Nanobody swaps against a Streptomyces anti-sigma factor antagonist

The target is an anti-sigma factor antagonist from Streptomyces, or possibly one domain of it: MGAMMRHPTYDIRERTVNDNTVIELSGELDLMASTELVACLDAVCEAVPSRLVLDLRRVTFLDCSGLALLCRIRNRLAGGRGQLLLVLDDTRHRRLLRLTGLSDTFDIVTDVATALTRTSPPGRSDTSADGGI

The starting binder is this nanobody, numbered sequentially along its chain: QVQLQESGGGSVQPGGSLTLSCAASGYPFSTLSMGWFRQAPGKENEGVAAISHSGGFTTYADSVKGRFTISRDNAKDTVYLRMNSLKPEDTAIYYCASTRWFRRGFEGFDYWGQGTQVTVSS

All structures and binding effects here are predictions from modelled interfaces, and none is measured.

What happens with Arg104Ile, in the binder's CDR3 loop? It is a predicted loss. Arg104 lies against the target's Tyr10 and Ile12, whereas the isoleucine candidate cannot be placed reliably on the target. A short, branched side chain may lack the reach this spot needs. The starting design remains the incumbent, the best so far and the basis for the next candidate.

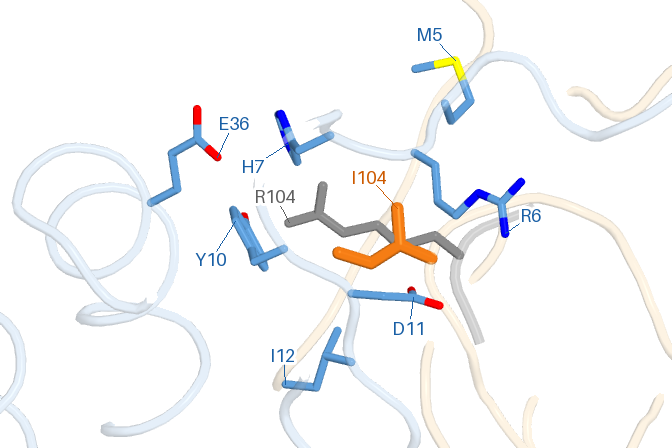
Arg104Ile near the target's Tyr10, Asp11 and Ile12, with the old side chain gray, the new one orange and target residues blue. Each close-up shows one of several predicted models, with close polar atoms joined by dashes; only those that persist from model to model count as bonds in the text.

How do Thr99Ser and Arg100Glu fare together in CDR3? They bring a predicted gain, and both enter the incumbent. Position 99 has no lasting contact with the target before or after, and position 100 only grazes the target's Glu14, Arg15 and Thr16 either way, so the contacts do not explain the result. A negative charge might suit the neighbourhood of Arg15 better than a positive one, but neither swap can be credited alone.

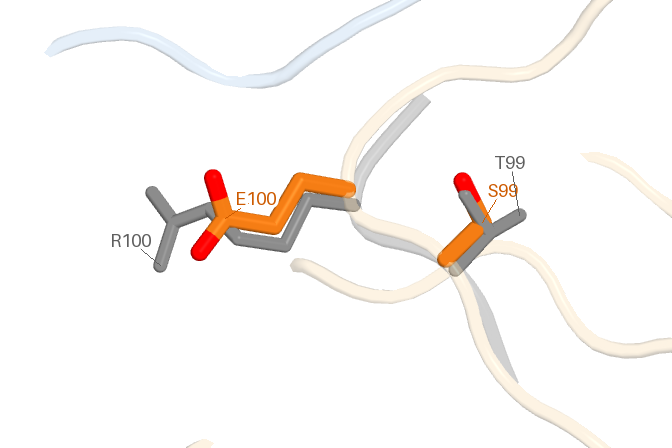
Thr99Ser and Arg100Glu, with no target residue near enough to be drawn.

What about His53Leu with Ser54Phe, in CDR2? The pair is predicted to be harmful and is dropped. His53 hydrogen-bonds to the target's Glu14, Thr16 and Thr21, and Ser54 bonds to Glu14 through both backbone and side chain. Those bonds disappear: Leu53 merely rests against Glu14 and Arg15, while Phe54 meets the target's Ala47 and Val48. The binder's Ser52 also loses its packing with Glu14, and its Phe57 leaves the target's Ile23 and Leu41. The new hydrophobic contact seems a poor trade for the disturbed loop.

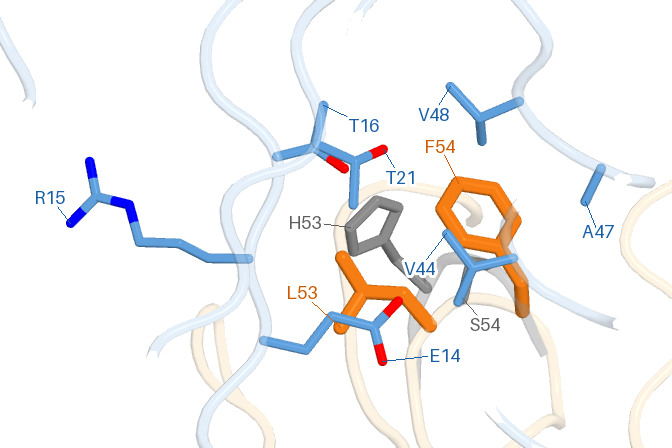
His53Leu and Ser54Phe beside the target's Glu14, Arg15, Thr16, Ala47 and Val48.

What does Arg104Tyr do? This swap is predicted to be helpful and is carried forward. Before the swap, Arg104 touches and hydrogen-bonds to the target's Tyr10; tyrosine instead sits against the target's His7 and Ile12. The position evidently needs no positive charge, and an aromatic ring may offer reach and a broad surface that isoleucine lacks.

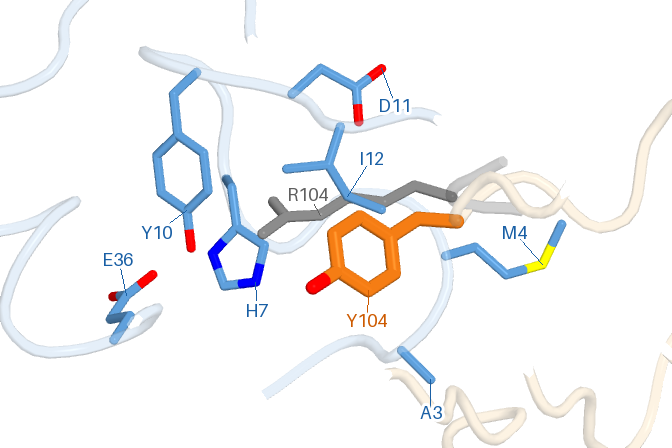
Arg104Tyr among the target's His7, Tyr10, Asp11 and Ile12.

Where does combining His53Gly in CDR2 with Phe102Arg in CDR3 lead? To a large predicted loss, so the incumbent stands. The swaps remove the histidine's hydrogen-bonding side chain and put a charge where Phe102 covers the target's Ile12 and pairs backbone to backbone with its Glu14. No dependable arrangement of the complex emerges, and this candidate alone cannot show which swap is responsible.

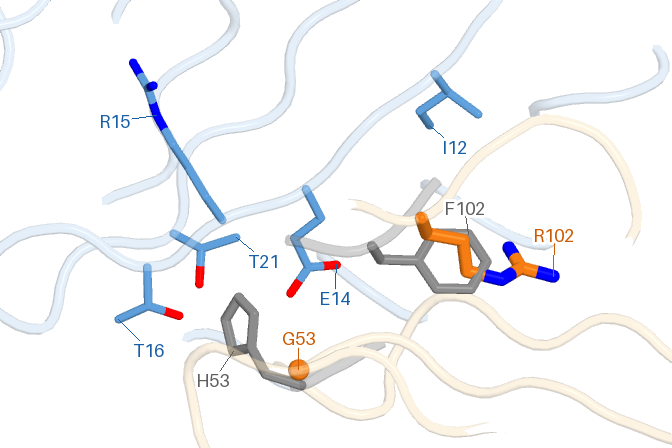
His53Gly and Phe102Arg with the target's Ile12, Glu14, Arg15, Thr16 and Thr21.

How does CDR2 respond to Gly56Met? The swap is predicted to be very harmful. Gly56 just brushes the target's helix at Cys40, Ala43 and Val44, and with methionine the binder's position becomes uncertain. The loop probably passes too close to the helix to fit a large side chain.

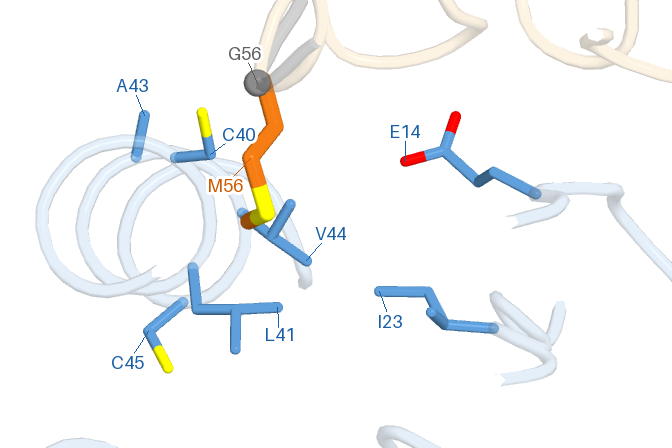
Gly56Met laid onto the earlier design's pose, near the target's Cys40, Ala43 and Val44.

What comes of Ser54Asn? A large predicted loss. Serine hydrogen-bonds to the target's Glu14 through its backbone and its hydroxyl, while the asparagine candidate has no convincing fit. Asparagine is also polar, so the size and geometry of serine seem to matter beyond the ability to donate a hydrogen bond.

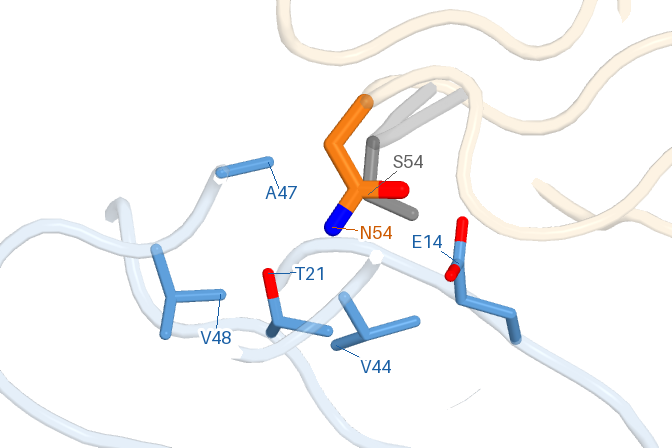
Ser54Asn superimposed on the earlier design's pose, beside the target's Glu14, Thr21 and Val44.

And Ser54Leu in CDR2 together with Arg103Glu in CDR3? The combination is predicted to be strongly harmful. Glu103 replaces a like-charge encounter with the target's Arg13 by a salt bridge, though it now lies near the target's negative Asp11. Leu54 gives up serine's bonds to the target's Glu14 for contact with Ala47 and Val48, and the binder's His53 loses its backbone bond to Glu14 and its packing with Thr21. Damage around Glu14 plausibly outweighs the salt bridge, although the two swaps are not separated here.

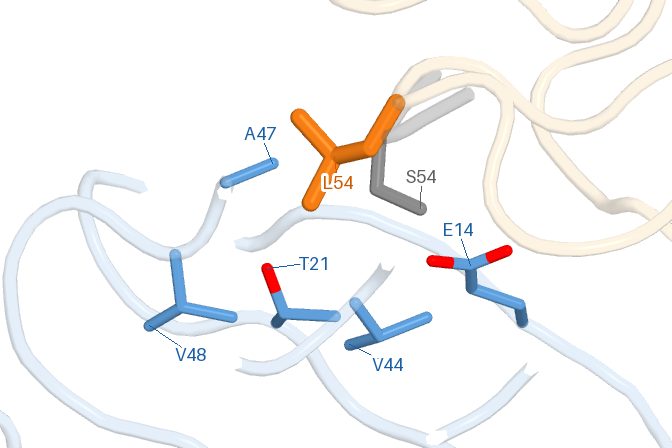
Ser54Leu with the target's Glu14, Val44, Ala47 and Val48.

What is the effect of Thr31Leu, in CDR1? The predicted loss is large. Leucine touches the target's Thr16 as threonine does, but the binder's His53 loses hydrogen bonds to the target's Glu14 and Thr16, along with its packing against Thr21. The bulkier residue may push the neighbouring CDR2 loop out of position.

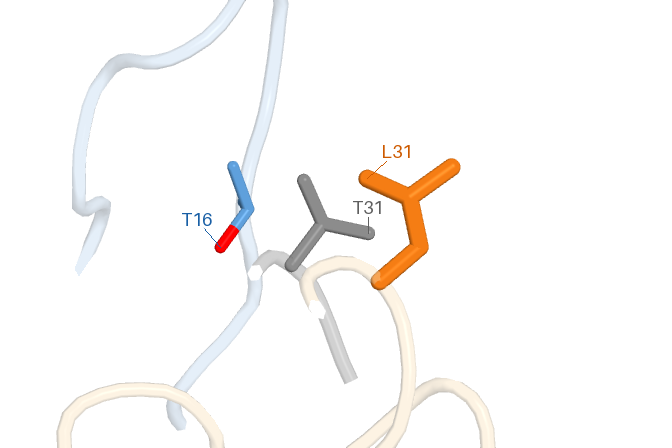
Thr31Leu next to the target's Thr16.

How does Ser54Asn do when paired with Phe102Tyr? This candidate shows a large predicted loss. It alters the serine that holds the target's Glu14 and adds a hydroxyl to the ring lying on the target's Ile12, and the modelled complex is too uncertain to read. Ser54Asn does similar damage alone, so little can be concluded about the tyrosine.

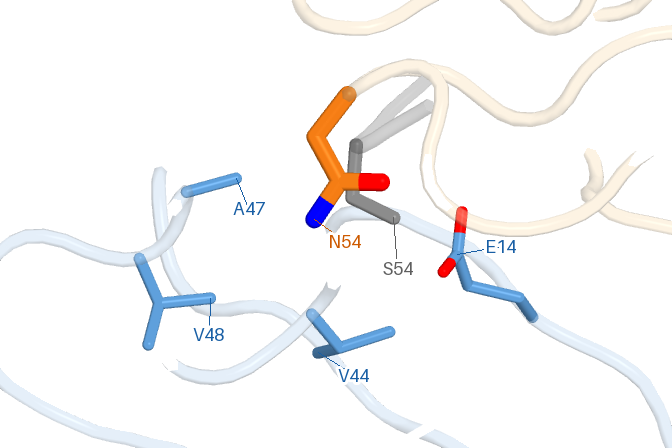
Ser54Asn placed on the earlier design's pose, with the target's Glu14, Val44, Ala47 and Val48.

What follows from Arg103Val? It is predicted to be harmless but no real help, and the incumbent keeps arginine. Valine preserves the contact with the target's Arg13 and removes the pairing of positive charges. That repulsion may cost little, or its relief may be offset by the loss of the longer side chain.

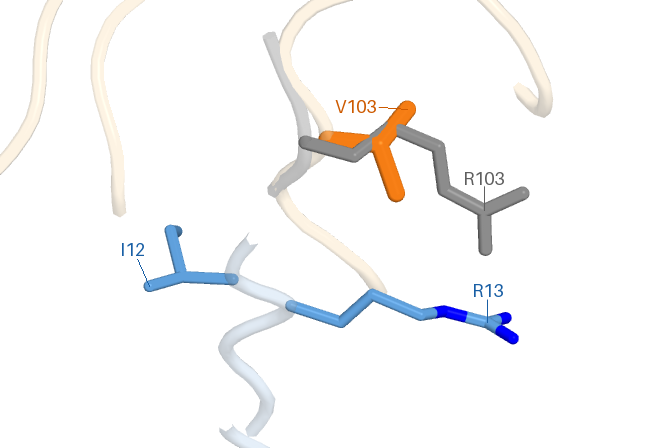
Arg103Val beside the target's Ile12 and Arg13.

What does Ser54Phe do by itself? It produces a large predicted loss. The hydroxyl that bonds to the target's Glu14 is gone, and the binder finds no well-defined placement. Like asparagine and leucine, phenylalanine is probably too big for the space between Glu14 and the target's helix.

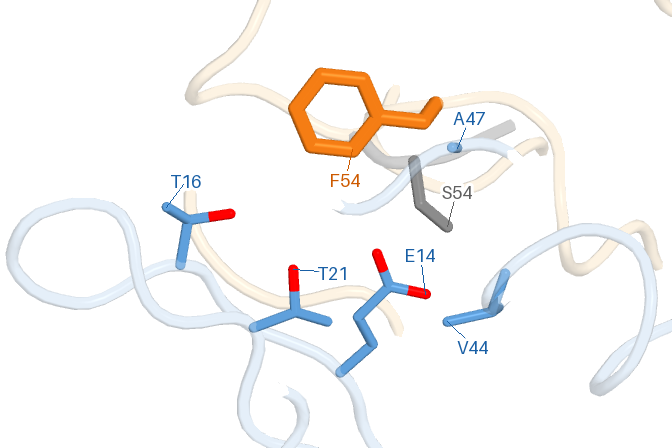
Ser54Phe near the target's Glu14, Thr21, Val44 and Ala47.

How does Phe102Trp compare with the incumbent? It is predicted to be very harmful. Phe102 combines ring contact with the target's Ile12 and a backbone bond to its Glu14, whereas tryptophan leaves the binding mode unresolved. A larger side chain may keep the two backbones from lining up.

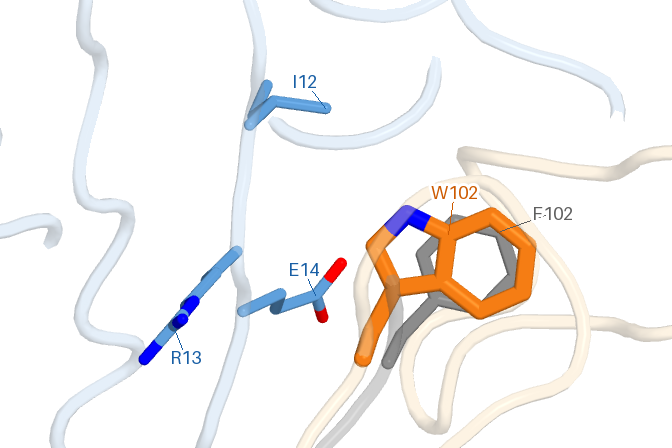
Phe102Trp alongside the target's Ile12, Arg13 and Glu14.

What does Gly56Tyr bring to CDR2? A large predicted loss, which leaves the incumbent unchanged. Glycine skims the target's Cys40, Ala43 and Val44, and the tyrosine candidate cannot be positioned with any certainty. As with methionine, there appears to be no room for bulk beside the helix.

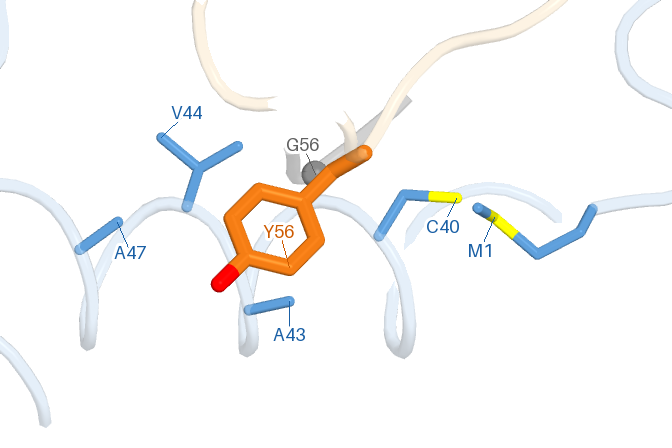
Gly56Tyr near the target's Cys40, Ala43, Val44 and Ala47.

What happens with His53Gly alone? The result is a predicted gain, and this candidate becomes the incumbent. Glycine gives up the histidine's side-chain contacts with the target's Glu14, Arg15, Thr16 and Thr21 but keeps the backbone bond to Glu14, and the binder's Ser54 now reaches the target's Val44. A smaller, more flexible residue may let the loop settle closer. In hindsight, the predicted loss from His53Gly with Phe102Arg points to the arginine, alone or in combination.

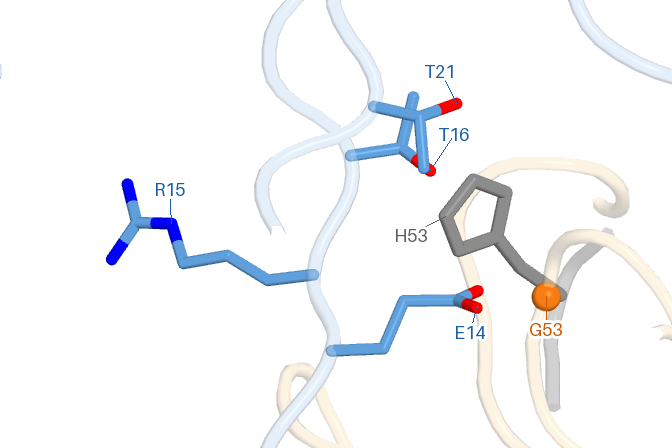
His53Gly with the target's Glu14, Arg15, Thr16 and Thr21.

The best design overall carries His53Gly, Thr99Ser, Arg100Glu and Arg104Tyr. It shows a large predicted gain over the start, and its interface is modelled with moderate confidence. Its sequence is: QVQLQESGGGSVQPGGSLTLSCAASGYPFSTLSMGWFRQAPGKENEGVAAISGSGGFTTYADSVKGRFTISRDNAKDTVYLRMNSLKPEDTAIYYCASSEWFRYGFEGFDYWGQGTQVTVSS

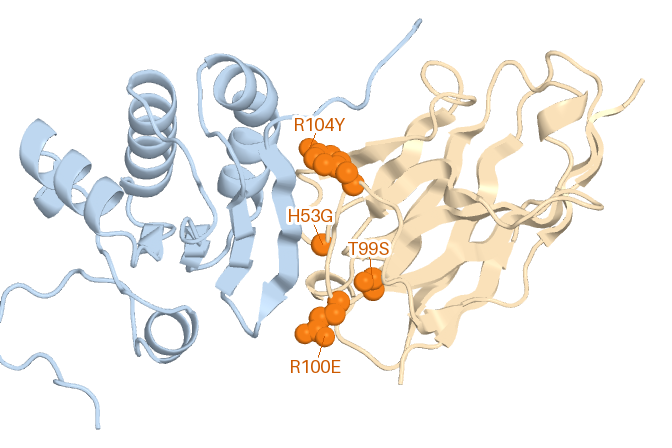
The final complex, with the target pale blue, the binder pale orange and side chains that differ from the start as orange spheres.

What does this target want from a binder? The predictions favor a compact CDR2 around the target's Glu14, with hydrogen bonds from Ser52, Ser54 and the backbone of Gly53, and with Gly56 leaving room for the target's helix. The binder's Phe57, never varied, covers a hydrophobic patch that includes the target's Ile12, Ile23, Leu41 and Val44. In CDR3 the predictions favor Phe102 and Tyr104 against the target's Ile12, with the unvaried Trp101 along the same strand, and Ser99 and Glu100 as a pair. Position 103 accepts arginine or valine. The modelled outcomes argue against larger side chains at binder positions 31, 54, 56 and 102, and against isoleucine at 104.